# Fitting a minibinder to a DinB family protein

The site on this DinB family protein, from the Bacteroidota/Chlorobiota group, mixes greasy side chains with arginines, histidines and exposed loop backbone. A binder has to cover the hydrophobic parts while leaving the polar groups something to bond with, whether protein or water.

Target sequence: MLSTRLFRELYHHMEWADAEVWRAISQTAEAEGDQALHDKLYHTHATQRVFLQLWSGESIDRYDPSRFSSLKEIYEWVQSYHDNATQFLSSLNDADLDNPLLIPWSRMFERALGKPPEPTTLGETLFQVANHTTYHRGQINSRLRELGGEPPLVDYIAWIWGGRPEPVWKSY

Starting minibinder, 78 residues long: DFDEFDDIIDDAIDEAEDGDAEDAYDALIELFNIALRFRNDDDEDSRRIFARAEDPIDDLYDNGNDELYPYFYYIFFL

Predicted structure:
């Protein structure tokens, strides 16, 4: 089974990688006006936030890509997520990872699955968020390159080789 | 306090019945949040509110499933 130590490592990398990509976005003149980049950034971080809300017993937010009018607003929103996620992970024990987690919207996928969704655990959804973020970060980096930006090297192994640097959140 | 949740649930059901797929989506989010809030409380009033929030969720799925699917699919597609 997965461990809280592994998740703290995965989430520490995820924060660093998010910060590095956001720095590259801030350096790309065409990024602010690009709706595809805006929507993917919102989607990626909205998913991070919604799962944290579920884990914490908070009200879940409505999904609304028009909620933010600027990338700066999304940037500030993502920083607060990482602070809160770090705090949440620090409160977990390994046994908590096997706790069942109700995902209220999972039944909407029953038609596509051809059966009721199987139950999930807290640990499985922690992994889902890190994995989902990595998947969409690839899409974000591809779009960033199309806009003339320079995607950073943010592989997990590169973070390790670099000495597990702390994330750097500069003013946007 | 509990009476406020009864009113919120009534309004969500009315919104879903009167509105389009976006209104049904909004109603589902509101009902999810009420159910999540009370799911672990075992006093009589909390259990009643939980049941009131949870019962219409199935009907909203059934009545709006094809129209609601894009709202949830785009949120969670891989």
């Amino acid at each position: 089974m997965l461990s809280t130590r592994l998740f703290r490592e995965l989430y520490h990398h995820m924060e660093w990688a998010d910060a590095e990509v956001w720095r590259a976005i801030s350096q790309t003149a065409e990024a602010e006006g690009d709706q595809a980049l805006h929507d993917k950034l919102y989607h990626t971080h909205a998913t991070q936030r919604v799962f944290l809300q579920l884990w914490s017993g908070e009200s879940i937010d409505r999904y609304d890509p028009s909620r933010f009018s600027s990338l700066k607003e999304i940037y500030e929103w993502v920083q607060s997520y990482h602070d809160n996620a770090t705090q949440f992970l620090s409160s977990l024990n390994d046994a908590d990872l096997d706790n069942p987690l109700l995902i209220p919207w999972s039944r909407m996928f029953e038609r596509a699955l051809g059966k009721p969704p199987e139950p999930t655990t807290l640990g499985e959804t922690l992994f889902q968020v890190a994995n989902h973020t990595t998947y969409h970060r690839g899409q974000i980096n591809s779009r960033l390159r199309e806009l003339g930006g320079e995607p950073p090297l943010v592989d997990y192994i590169a973070w390790i080789w670099g000495g597990r640097p702390e994330p750097v959140w500069k003013s946007y | 306090d509990f009476d406020e949740f009864d009113d919120i649930i009534d309004d969500a059901i009315d919104e879903a019945e009167d509105g389009d797929a976006e209104d049904a989506y909004d109603a589902l989010i509101e009902l999810f949040n009420i159910a999540l809030r009370f799911r672990n409380d075992d006093d009589e009033d909390s259990r009643r509110i939980f049941a009131r929030a949870e019962d219409p969720i199935d009907d909203l799925y059934d009545n709006g499933n094809d129209e609601l699917y894009p709202y949830f699919y785009y949120i969670f597609f891989l």

At the start, the binder's second helix lay against the target loop around I60 and R62, while its third helix covered the stretch from target W105 to A112. All structures and effects described here came from computational prediction, with nothing measured. A script made each candidate from the best design so far, and replacements were kept only when the candidate improved on it.

## L36I and N65Y

The L36I, N65Y variant was predicted to bind more strongly than the starting design. In helix 2, I36 kept leucine's contacts with target L54 and P104 and added G57. In helix 3, N65 had only grazed target R111, whereas tyrosine packed against R111 and M108 and hydrogen-bonded to the M108 backbone. Binder R39 also engaged target L54, and binder F50 met target L102. Tyrosine's longer reach plausibly helped, though neither replacement was tested alone. Both were kept.

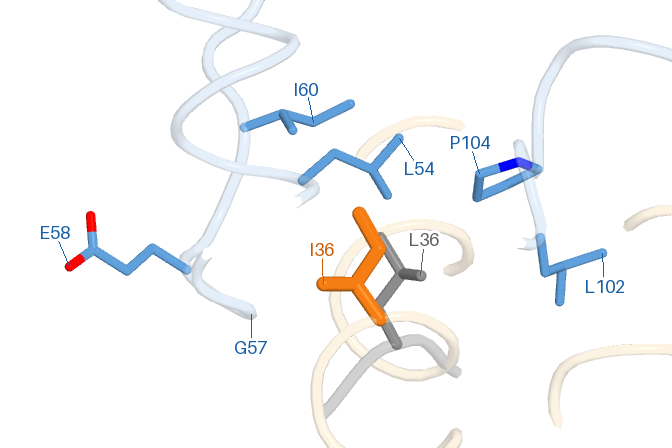
L36I near target L54, G57 and P104, with the old side chain gray, the new one orange and target residues blue. The close-ups each come from a single predicted structure, whose polar contacts are dashed; the text goes by what most predictions agree on, which may be fewer bonds.

## Y25D, N33S, Y74F and F77A

In this binder, Y25D, N33S, Y74F and F77A sharply reduced predicted binding. Binder Y25 and N33 had hydrogen-bonded to the backbone of target Y63 and I60, respectively. Binder Y74 had bonded through its backbone to target H43, and binder F77 had rested on target F109. The variant could not be placed reliably, so it is only an inference that the smaller side chains fell short of their partners.

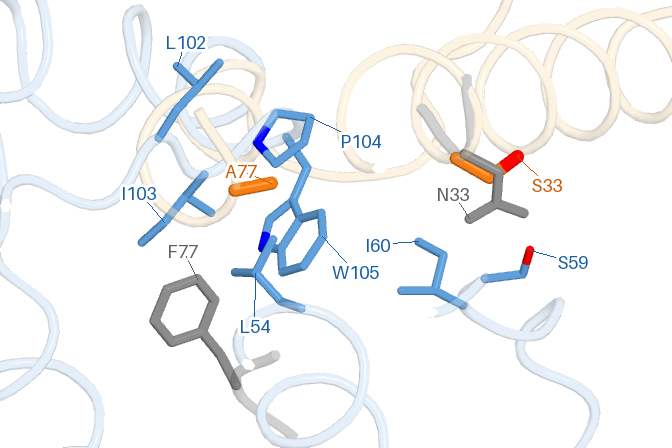
N33S and F77A, with the variant laid onto the earlier pose, alongside target S59, I60 and W105.

## N33Q and D58Y

For this binder, N33Q and D58Y greatly hindered modelled binding. Glutamine lengthened the amide that had fitted against target S59 and I60, while tyrosine removed the charge that had paired with target R107. Either could have mattered, but no dependable complex emerged to show how.

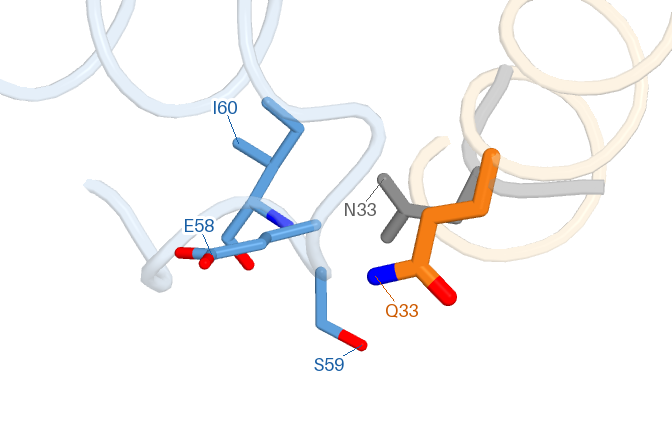
N33Q beside target E58, S59 and I60.

## N33W, D66W and L78W

Let's talk about N33W, D66W and L78W. They hurt predicted binding badly, leaving the binder's placement uncertain. Bulky rings replaced the amide bonded to target I60, an acid paired with target R111, and the terminal leucine whose backbone met target K40. Crowding and lost polar bonds were both plausible causes.

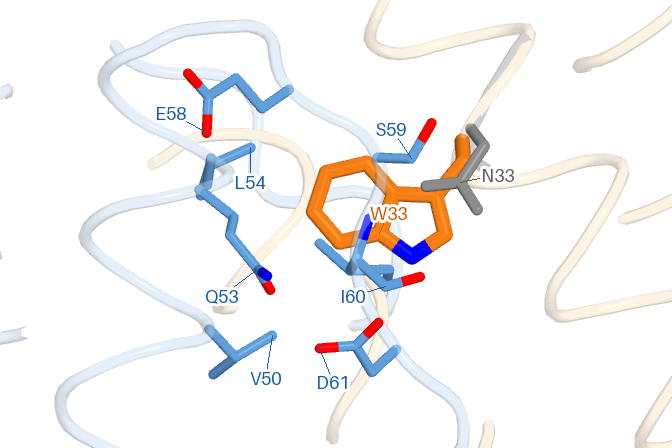
N33W, with the variant laid onto the earlier pose, near target L54, S59 and I60.

## F32Y, I75F and F76W

The F32Y, I75F, F76W variant was expected to bind more weakly than the best design so far. Binder Y32 gained a hydrogen bond to the target P104 backbone but lost I60 and W105. In helix 3, F75 kept target Y63 and added P65, while W76 traded target F51, W105 and F109 for V50 and Y63. Binder I36 also lost packing, suggesting that the larger rings shifted the fit.

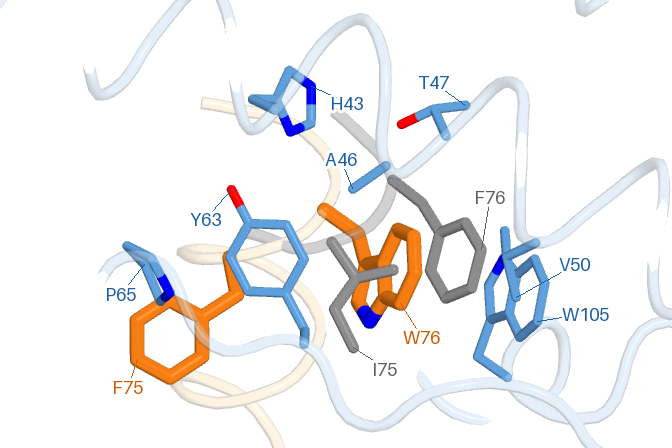
F76W and I75F among target H43, V50, Y63 and W105.

## Y25K, F76L and L78M

In this binder, Y25K, F76L and L78M cut computed binding steeply. Lysine put a positive charge where tyrosine had lain against target R62, and leucine removed the ring that had touched target W105 and F109. Repulsion and poorer packing seemed likely, but without a trustworthy structure these, and the terminal methionine's role, remained unresolved.

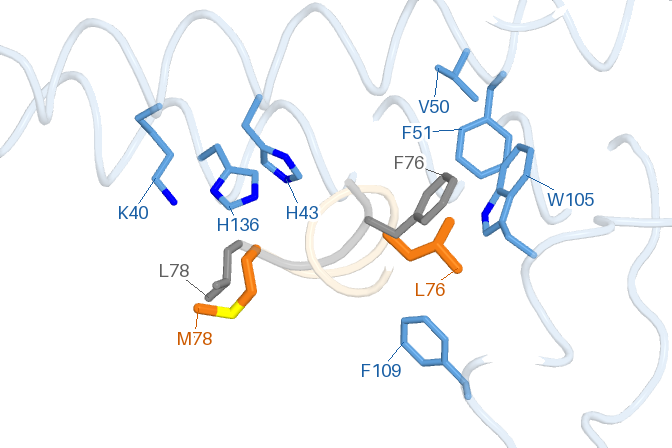
F76L and L78M with target K40, H43, W105 and F109.

## Y25L, I36V and D62W

For this binder, Y25L, I36V and D62W were a major setback to predicted binding, and no clear arrangement emerged. Leucine lacked the hydroxyl for bonding to target Y63, valine offered less surface to target L54 and P104, and tryptophan could not maintain the salt bridge to target R107. Any of these might have contributed.

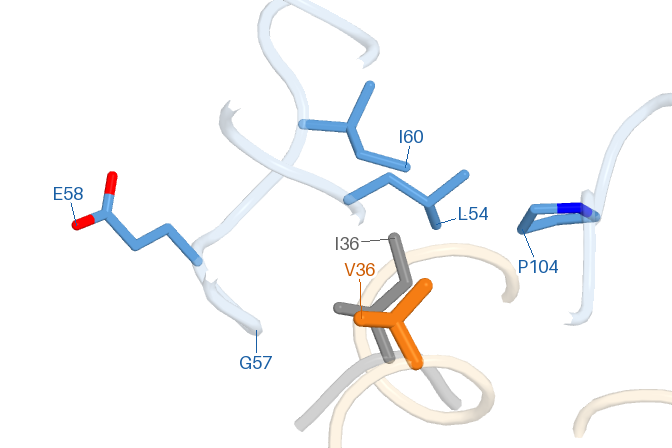
I36V near target L54, G57 and P104.

## N33A, F50M, F77M and L78I

Consider N33A, F50M, F77M and L78I. They weakened modelled binding severely. Alanine removed the amide that bonded to target I60, flexible methionines replaced rings resting on target L102 and F109, and isoleucine added branching close to the terminal backbone. The predicted complex was too uncertain to apportion blame.

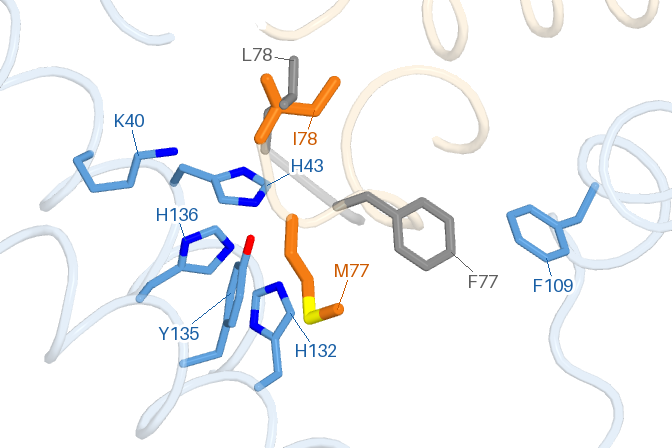
F77M and L78I with target K40, H43, F109 and H136.

## Y74I, I75T and L78G

The Y74I, I75T, L78G variant was predicted to bind far more strongly than the best design so far. Binder I74 kept its backbone bond to target H43 and gained packing against target Y63, which binder T75 still touched despite losing a backbone bond to target T47. The terminal glycine bonded to target H43 as well as K40. Smaller side chains may have let the backbone settle against these polar residues. Elsewhere, binder E54 replaced D62 as a partner of target R107. All three replacements were carried forward.

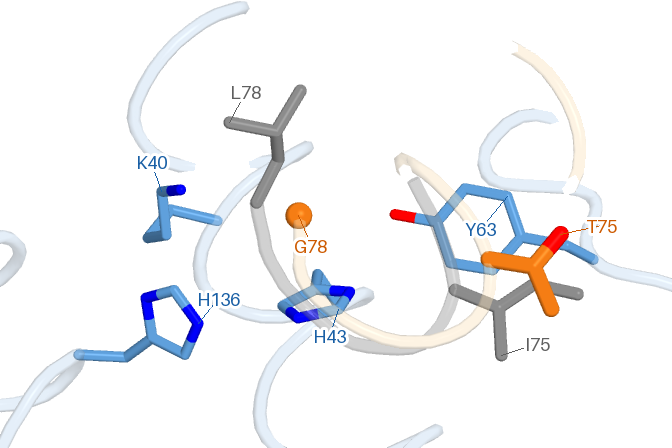
I75T and L78G beside target K40, H43, Y63 and H136.

## E54V and G78S

In this binder, E54V and G78S reduced predicted binding. In helix 3, valine gave up glutamate's salt bridge to target R107 and found no lasting partner. Serine merely brushed target K40, H43 and H136, losing glycine's backbone bonds, perhaps because it could not adopt the same conformation.

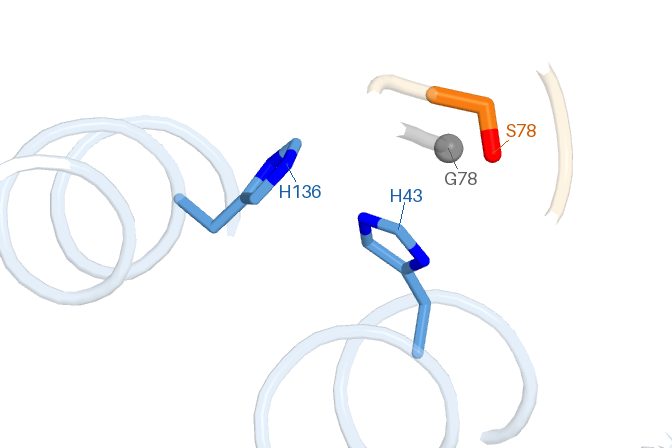
G78S beside target H43 and H136.

## I36L, R37F, F76I and F77W

For this binder, I36L, R37F, F76I and F77W strongly hindered computed binding. Binder F76 had spanned target V50, I60, W105 and F109, but isoleucine reached only F109. Binder W77 added target A112 but lost backbone bonds to H43 and H136. These losses looked more serious than those in helix 2, where L36 exchanged target G57 for I60 and F37 lost a glancing contact.

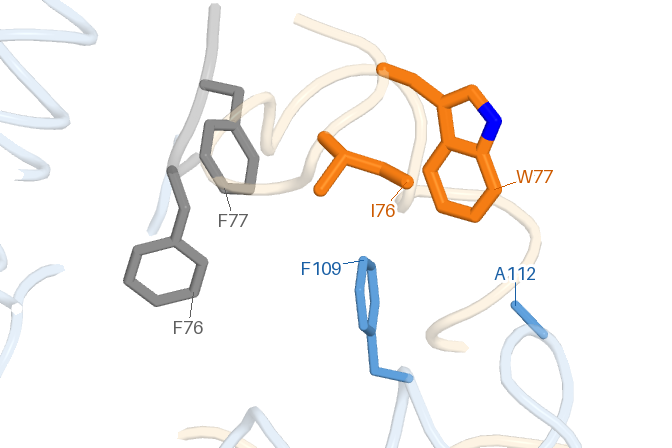
F76I and F77W near target F109 and A112, with the old binder laid onto the new pose.

## F32M, Y61F, F72M and T75V

Let's turn to F32M, Y61F, F72M and T75V. They hurt predicted binding greatly. Binder M32 lost target M108, and binder F61 lacked the hydroxyl that had bonded to that residue's backbone. Binder M72 and V75 kept their target partners, M108 and Y63, while binder D62 took over from E54 at target R107. These modest changes did not readily explain so large a drop.

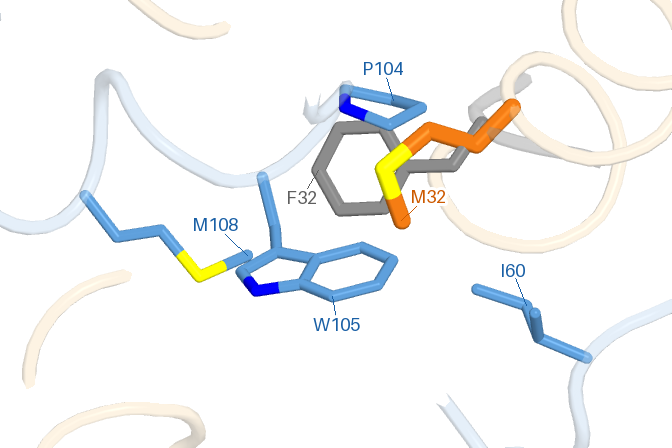
F32M among target I60, P104, W105 and M108.

## Y69L and T75I

The Y69L, T75I variant was expected to bind much more weakly than the best design so far. In helix 3, L69 held target F109 but lost A112, while I75 kept target Y63 and gained a backbone bond to H43. Binder E54 lost its salt bridge and binder F76 lost target V50, hinting that the helix had shifted.

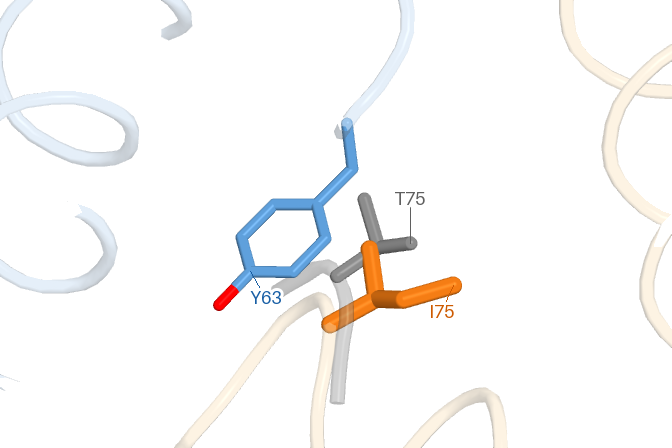
T75I beside target Y63.

## N33G, I36F, F50Y and F76V

In this binder, N33G, I36F, F50Y and F76V drastically lowered modelled binding, with no convincing docked structure. Glycine removed the amide bonded to target I60, and valine shrank a widely connected side chain. The larger residues at binder positions 36 and 50 may also have crowded target L54 and L102.

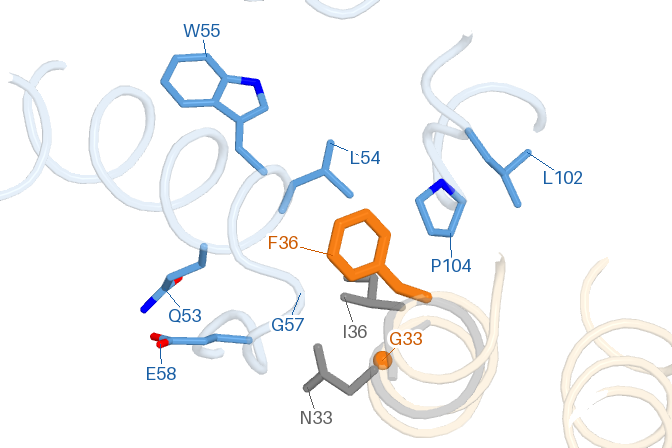
I36F and N33G, with the variant laid onto the earlier pose, near target L54, G57 and P104.

## F32M, E54L, D58E and Y61F

For this binder, F32M, E54L, D58E and Y61F helped predicted binding. Binder L54 traded a salt bridge for hydrophobic packing against target L102 and P104, which the shorter valine had not achieved. Binder E58 preserved its position's pairing with target R107, although near the like-charged target E110. Binder M32 kept target P104, W105 and M108, and binder F61 stayed against M108 without its hydrogen bond. F32M and Y61F had also appeared in a much poorer candidate, so the accompanying replacements evidently mattered. All four were kept.

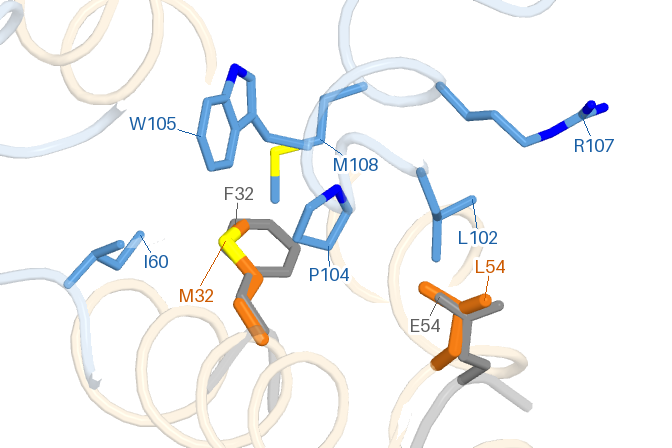
F32M and E54L with target L102, P104, W105, R107 and M108.

## What this target wants

That candidate was the best overall, with far better predicted binding than the start. It carried F32M, L36I, E54L, D58E, Y61F, N65Y, Y74I, I75T and L78G.

Final sequence: DFDEFDDIIDDAIDEAEDGDAEDAYDALIELMNIAIRFRNDDDEDSRRIFARALDPIEDLFDNGYDELYPYFYITFFG

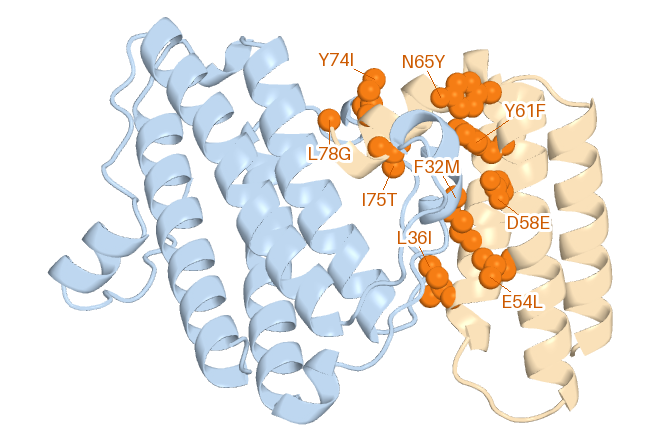
The final complex, with the target pale blue, the binder pale orange and side chains that differ from the start as orange spheres.

The predictions favored hydrophobic cover for the target stretch from L102 to A112, supplied by binder M32, I36 and L54 and aromatic rings at 50, 61, 65, 69, 72, 76 and 77. Around it, the binder kept acids at 22 and 26 for target R62, another at 58 for target R107, and Y25 and N33 for hydrogen bonds to the target's loop backbone. At the binder's tail, they favored I74 and T75 against target Y63, and a terminal glycine bonding to target K40 and H43.

Every candidate that replaced binder Y25, N33, F76 or F77 fared worse, as did those that put hydrophobic residues in place of T75 or serine in place of G78. Because replacements always came in groups, these are changes the predictions suggest avoiding, with no single one shown to be responsible.